User: The target is the self-protective colicin-like immunity protein from Amycolatopsis.

Target sequence: MAPGLAEQVELIRRLVAGDLGPEEFAGRWLAARRRALEAGERVPLPLERLLDEVFFAVEDYVPQPELRDPGELSGPQLVERVRAVAGRVEEYVRHVSPGGDRGGAEAPSA

Starting minibinder: MNIIELAKEAVKAMKAILEYLKKQGIDGDSKREIKKALYESYLEIKEEIEKMSNGKEKRKAKRKARKIFRKFFKEFNEVLQ

Folding the sequences together gives this model.
Amino acid sequence: MAPGLAEQVELIRRLVAGDLGPEEFAGRWLAARRRALEAGERVPLPLERLLDEVFFAVEDYVPQPELRDPGELSGPQLVERVRAVAGRVEEYVRHVSPGGDRGGAEAPSA
Amino acid sequence: MNIIELAKEAVKAMKAILEYLKKQGIDGDSKREIKKALYESYLEIKEEIEKMSNGKEKRKAKRKARKIFRKFFKEFNEVLQ
Repeated sequence: MAPGLAEQVELIRRLVAGDLGPEEFAGRWLAARRRALEAGERVPLPLERLLDEVFFAVEDYVPQPELRDPGELSGPQLVERVRAVAGRVEEYVRHVSPGGDRGGAEAPSA
Repeated sequence: MNIIELAKEAVKAMKAILEYLKKQGIDGDSKREIKKALYESYLEIKEEIEKMSNGKEKRKAKRKARKIFRKFFKEFNEVLQ
């Protein structure tokens, strides 16, 4: 898995696990996505669709309640939206990338 | 032309490019490059919106630009599989 893609997936895992707050997630995830794009990383098209859903959830997220318009997300709502996608991301990574996950920092399959 | 009209014109232009490339038979690398251009156009529009001084109008413009681009991102992903 390419480094920027791997970082995007890892950040999703941390958010869902409660190991990373939504405001820190939003900043770091967008930075990881921009780095992946600028590096020209290839993202498999099915996974890219799922990451677009995360992207627009992050774009809808407004941490300050006084600045949030109707339809924008609180931190807990962002987590809920990302969790809804995260299962599909994990299923894709597990099923279609076991050979592609052999490099880098990914855990070995067992 | 205001920022929202610029966003609409950008999407219209990219939609025309998409239709042309469908006729030419695009490959996965071409799909990725078009997607990158769409993403960067969205970010450029957001940067222009961030320059606005009126906070209420800025947030409204962000919401409108986001809706315009989200709709086209979805269409792009579904048509060009």

Every structure here, and every gain, loss or unchanged result, is a computational estimate rather than a measurement.

The first design makes the replacement Arg32→His in the binder's second helix, where the arginine packs against target Arg42. What happens?

Model: Predicted affinity rises, and this design becomes the baseline. His32 still packs against target Arg42 but is mostly uncharged, which probably relieves repulsion between the positive side chains.

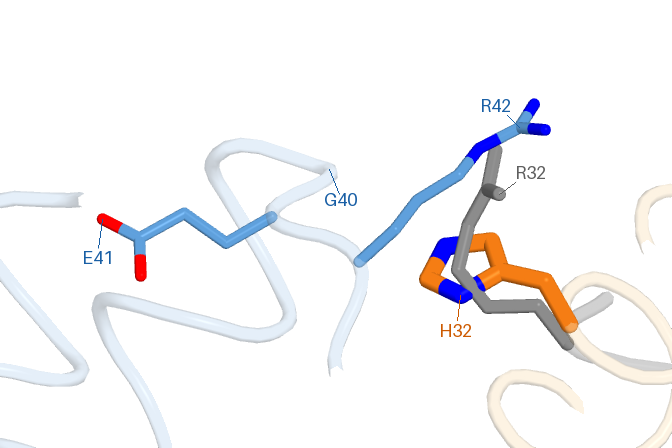
Arg32→His near target Arg42, with the old side chain gray, the new one orange and target residues blue. Here and below, any dashes link polar atoms that lie close in one sampled model; the description keeps to bonds found in a majority of the models.

User: What about Glu40→Ala with Arg70→Lys? Glu40 has no steady target contact, while Arg70, in the third helix, packs on target Phe56 and forms a salt bridge with Asp60.

Model: The pair brings a predicted loss, so the baseline stays. Lys70 keeps those interactions and Ala40 makes none, leaving the loss unexplained by contacts.

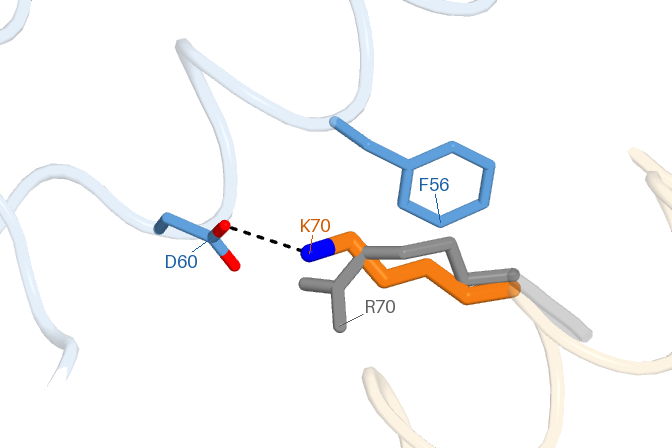
Arg70→Lys beside target Phe56 and Asp60.

User: And Glu47→Asp with Asn77→Tyr? Glu47 lacks steady contacts, and Asn77, late in the third helix, rests against target Arg49.

Model: There is a predicted gain, and both replacements carry forward. Tyr77 packs against target Leu45, Arg49 and Asp52 and hydrogen-bonds to Asp52. Its large ring and hydroxyl are the likelier cause, since Asp47 makes no steady contact.

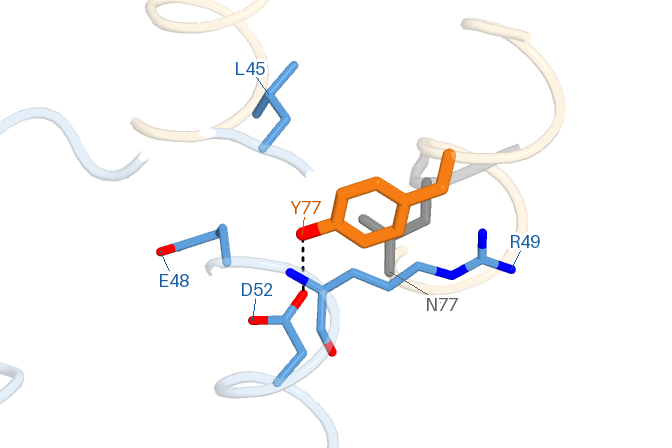
Asn77→Tyr among target Leu45, Glu48, Arg49 and Asp52.

User: Next come Leu43→Trp and Lys62→Arg. Leu43, in the second helix, only grazes target Arg34, and Lys62 has no steady partner.

Model: Predicted affinity rises, making this the baseline. Trp43 spreads across target Arg33, Arg34, Leu37 and Phe55, plausibly covering surface that leucine cannot reach. Arg62 finds no partner. Binder Lys35 also loses its salt bridge to target Glu48 and its unfavorable closeness to Arg33.

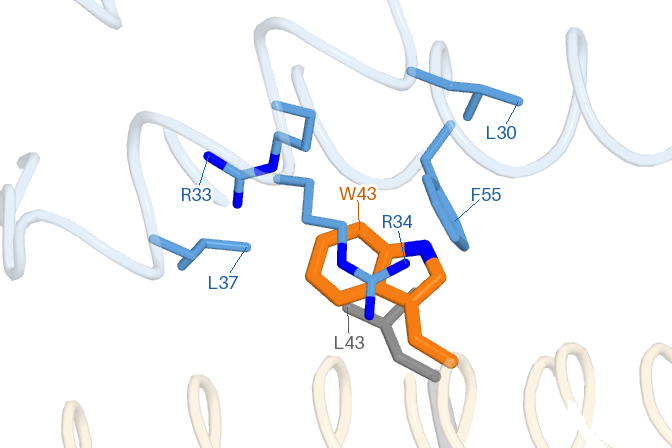
Leu43→Trp near target Arg33, Arg34, Leu37 and Phe55.

User: How do Tyr42→Trp and Arg63→Asn fare? Binder Tyr42 packs on target Phe55 and Glu59, hydrogen-bonding to the latter. Arg63 forms a salt bridge with target Asp69.

Model: Predicted affinity falls sharply, and neither is kept. Trp42 preserves the packing without the hydrogen bond, while neutral Asn63 loses the bridge and only brushes target Glu72. Either change could weaken the hold on this acidic region.

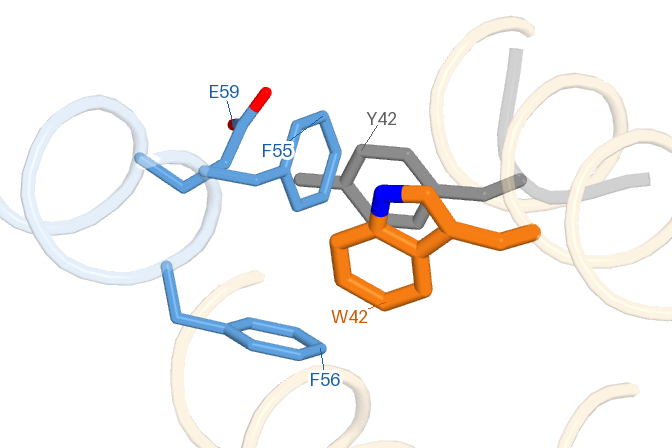
Tyr42→Trp beside target Phe55, Phe56 and Glu59.

User: Consider Lys36→Glu with Tyr77→Leu. Lys36 lightly touches target Leu37 and Glu38. Tyr77 packs on target Leu45 and Arg49, hydrogen-bonding to Asp52 and the Arg49 backbone.

Model: A large predicted loss leaves the baseline in place. Leu77 merely grazes target Asp52, and Glu36 grazes Leu37. Losing the tyrosine's packing and hydrogen bonds probably matters, though a negative charge near target Glu38 may also hurt.

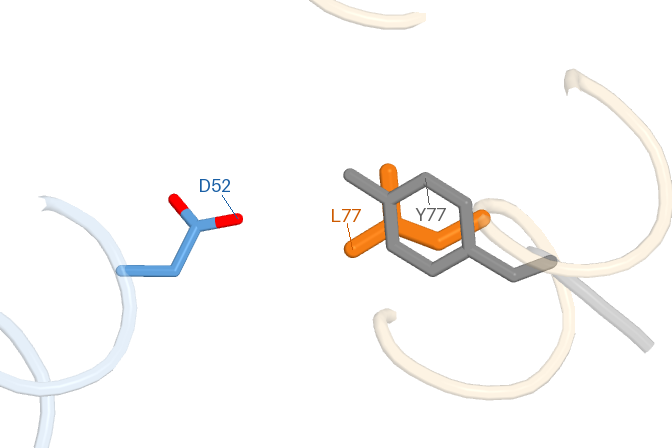
Tyr77→Leu near target Asp52, with the old binder laid onto the new pose.

User: What of His32→Gln with Tyr77→Val? His32 lies against target Arg42, and Tyr77 against Leu45, Arg49 and Asp52.

Model: Predicted affinity falls, so both are dropped. Gln32 leaves target Arg42 and only skims Val43, Leu45 and Glu48. Val77 has no steady contact. Both rings seem to supply packing that these substitutes cannot.

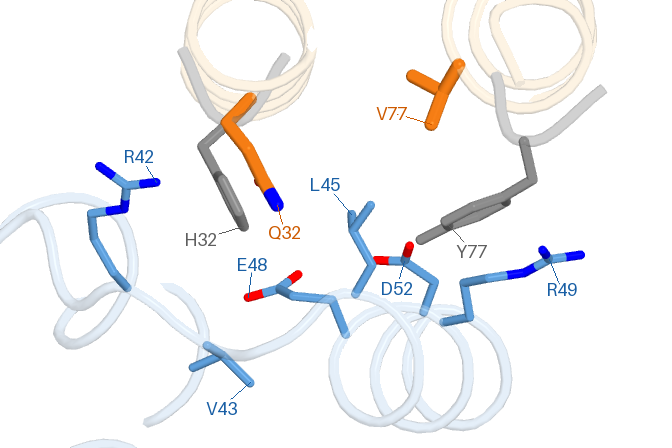
His32→Gln and Tyr77→Val near target Arg42, Leu45, Arg49 and Asp52.

User: Now take Tyr39→Phe and Phe73→Met. Tyr39, midway along the second helix, packs on target Arg33, Leu37 and Phe55 and hydrogen-bonds to Arg33 and Asp52. Phe73 packs on target Asp52 and Phe56.

Model: The predicted loss is large, and the baseline holds. Without the hydroxyl, Phe39 loses its hydrogen bonds and packs only on target Leu37 and Phe55. Met73 retains only target Phe56. The hydroxyl looks valuable, but its effect cannot be separated from that of the missing ring at 73.

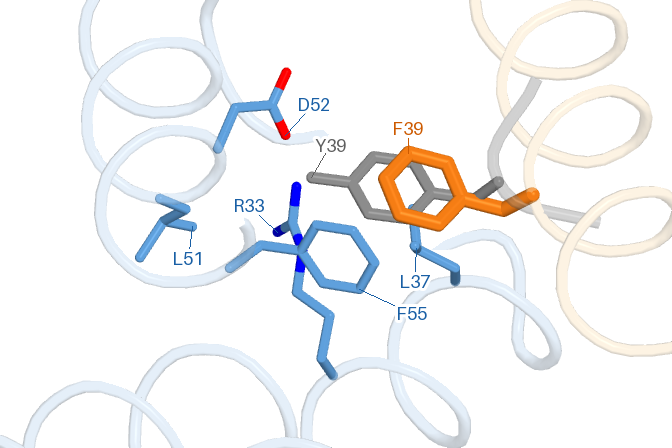
Tyr39→Phe among target Arg33, Leu37, Asp52 and Phe55.

User: And Lys35→Asn with Tyr39→Val? Lys35 packs on target Glu48 and forms a salt bridge with Asp52, which Tyr39 also bonds to, along with Arg33.

Model: Predicted affinity falls steeply, and the pair is set aside. Asn35 makes only glancing contacts, while Val39 keeps just target Leu37 and Phe55. Neither bonds to target Asp52, suggesting that hydrophobic packing alone is insufficient here.

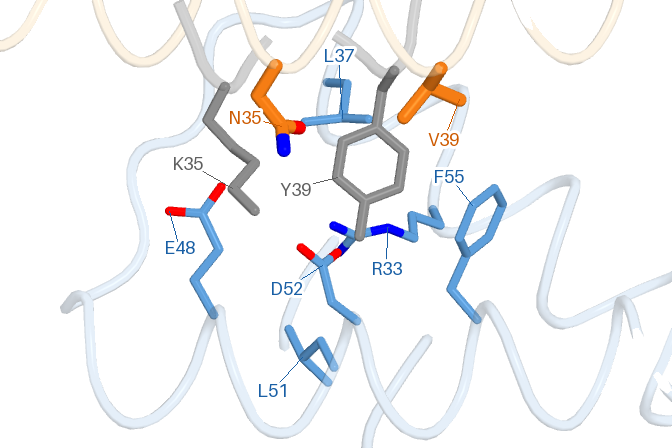
Lys35→Asn and Tyr39→Val near target Arg33, Glu48, Asp52 and Phe55.

User: What happens with Gly28→Glu and Lys35→His, both in the second helix? Gly28 has no steady contact, and Lys35 meets target Glu48 and Asp52.

Model: This gives a predicted gain and a new baseline. His35 packs on target Glu48 and Asp52 and hydrogen-bonds to Asp52. Glu28 brushes target Leu45, which binder Lys31 now packs against, while Trp43 loses target Phe55. The histidine ring may fit better, and replacing glycine may steady the helix.

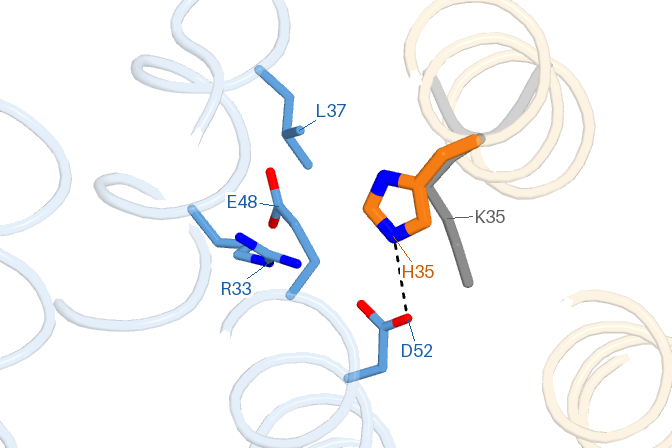
Lys35→His among target Arg33, Leu37, Glu48 and Asp52.

User: How about Glu33→Trp with Arg70→Leu? Glu33 forms a salt bridge with target Arg42. Arg70 forms one with target Asp60 and packs on Phe56.

Model: Predicted affinity falls, so neither stays. Trp33 hardly reaches target Arg42, and Leu70 keeps only Phe56. The lost charge pairing is a likely cause.

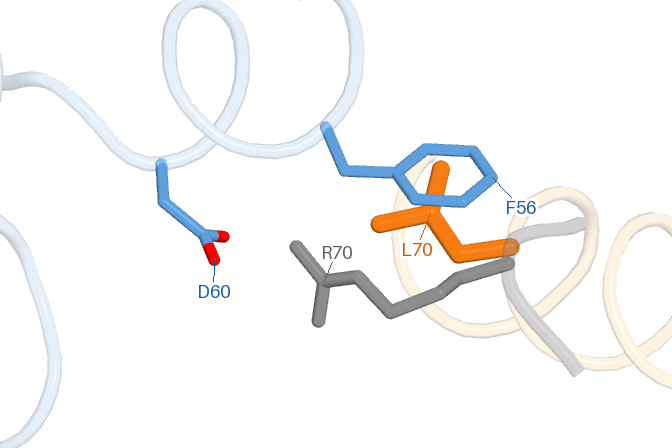
Arg70→Leu beside target Phe56 and Asp60.

User: What does Gln81→Ser do? The binder's terminal glutamine makes no steady target contact.

Model: Predicted affinity is essentially unchanged, and the baseline keeps glutamine. Ser81 has no steady contact either, as suits a position outside the interface.

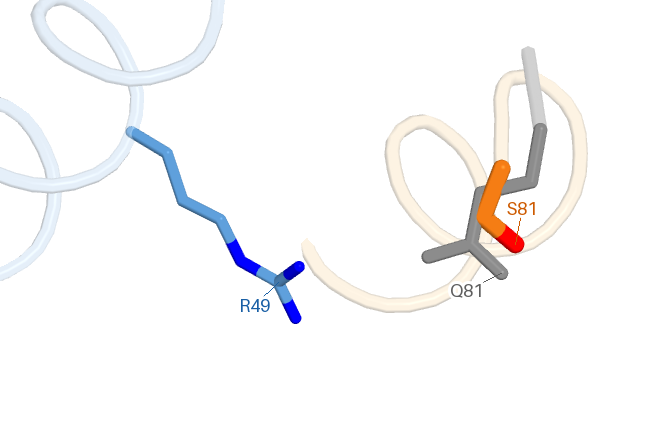
Gln81→Ser, shown with target Arg49.

User: Next are Arg70→Gln and Phe76→His. Arg70 engages target Phe56 and Asp60, and Phe76, in the same helix, packs on target Leu45.

Model: A large predicted loss rules out keeping them. Gln70 still packs on target Phe56 but cannot form the salt bridge, and the more polar His76 loses Leu45. Giving up charge pairing and hydrophobic contact together may explain the size.

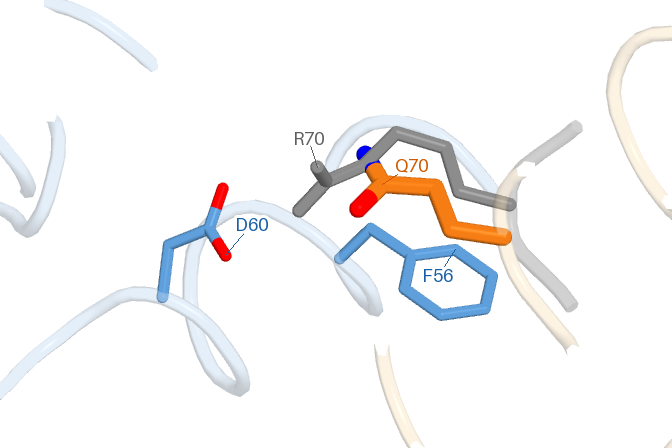
Arg70→Gln beside target Phe56 and Asp60.

User: And His35→Leu with Tyr42→Phe? His35 packs on target Glu48 and Asp52, hydrogen-bonding to Asp52. Tyr42 packs on target Phe55 and Glu59, hydrogen-bonding to Glu59.

Model: Predicted affinity falls, and the baseline stands. Leu35 retains only target Glu48, while Phe42 keeps its packing. Neither side chain can donate a hydrogen bond, which probably leaves the target's carboxylates less satisfied.

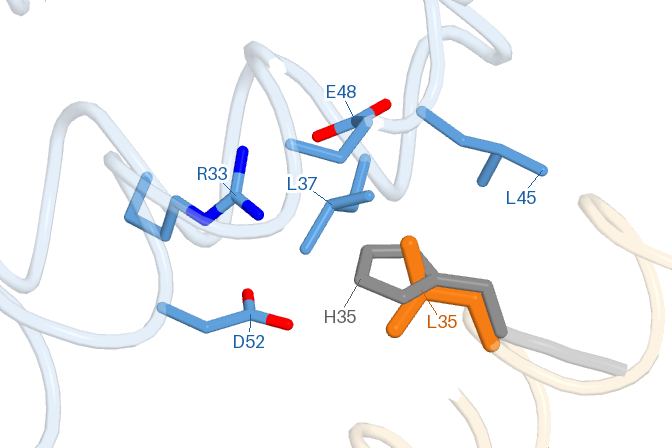
His35→Leu near target Glu48 and Asp52.

User: What about Asp29→Glu with His35→Lys? Asp29 forms a salt bridge with target Arg42, and His35 sits against target Glu48 and Asp52.

Model: The result is a predicted loss, so both are discarded. Glu29 keeps its bridge, and Lys35 packs on target Glu48 and bridges to Asp52. Binder His32 loses its packing on target Leu45. This again hints that histidine's shape suits position 35 better than lysine's charge, though neither replacement is isolated.

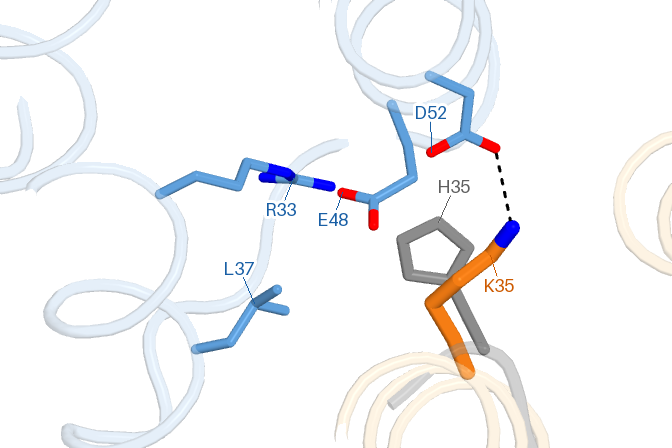
His35→Lys near target Arg33, Glu48 and Asp52.

User: How do Glu33→Phe and Lys46→Arg fare? These second-helix residues form salt bridges with target Arg42 and Glu59, respectively.

Model: Predicted affinity holds about level, and the baseline remains. Arg46 preserves its bridge, Phe33 just brushes target Arg42, and binder Lys36 gains a hydrogen bond to the target's Leu37 backbone. Unless these effects cancel, Glu33's bridge is dispensable, which points toward Arg70→Leu as the cause of the earlier loss with Glu33→Trp.

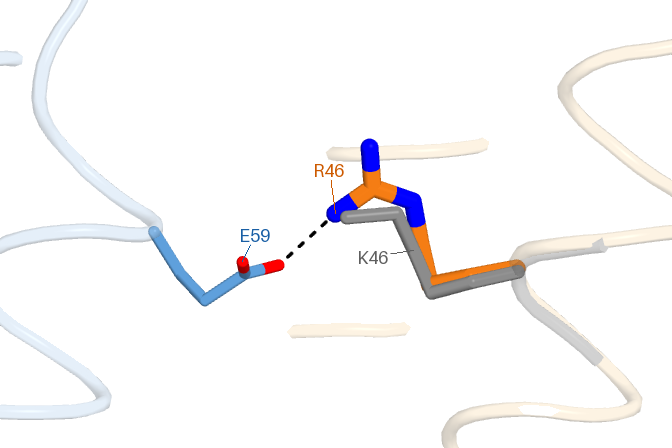
Lys46→Arg beside target Glu59.

User: Which design is best overall?

Model: It is the baseline carrying Gly28→Glu, Arg32→His, Lys35→His, Leu43→Trp, Glu47→Asp, Lys62→Arg and Asn77→Tyr. It shows a large predicted gain over the start, with a confidently modelled interface.

Final sequence: MNIIELAKEAVKAMKAILEYLKKQGIDEDSKHEIHKALYESYWEIKDEIEKMSNGKEKRKARRKARKIFRKFFKEFYEVLQ

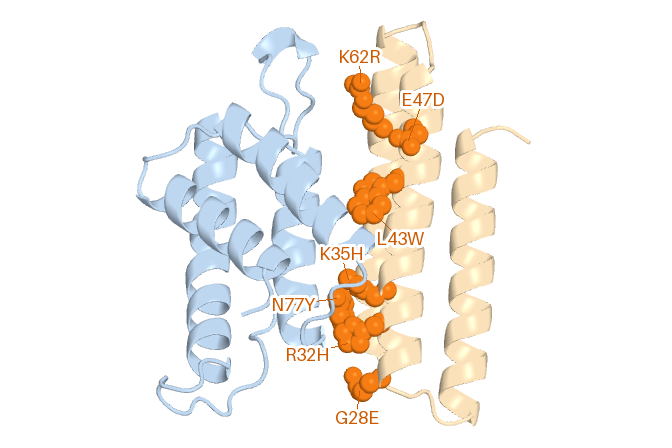
The final complex, with the target pale blue, the binder pale orange and side chains that differ from the start as orange spheres.

User: What does this target want from a binder?

Model: The predictions favor side chains that both pack and hydrogen-bond: binder His35, Tyr39 and Tyr77 around target Asp52, and Tyr42 against target Glu59. They also favor large hydrophobic rings, with Trp43 on target Leu37, Phe73 on Phe56 and Phe76 on Leu45.

The target's acidic stretch of Glu59, Asp60, Asp69 and Glu72 pairs with binder Lys46, Arg63, Arg66 and Arg70. Arginine looks preferable at 70, whereas either arginine or lysine appears acceptable at 46. Near target Arg42, the predictions favor histidine at 32, with Asp29 supplying an opposite charge.

They argue against arginine at 32, removing the tyrosine hydroxyls, shrinking Tyr77 or replacing Arg70. Most replacements come in pairs, so these individual preferences are largely inferences.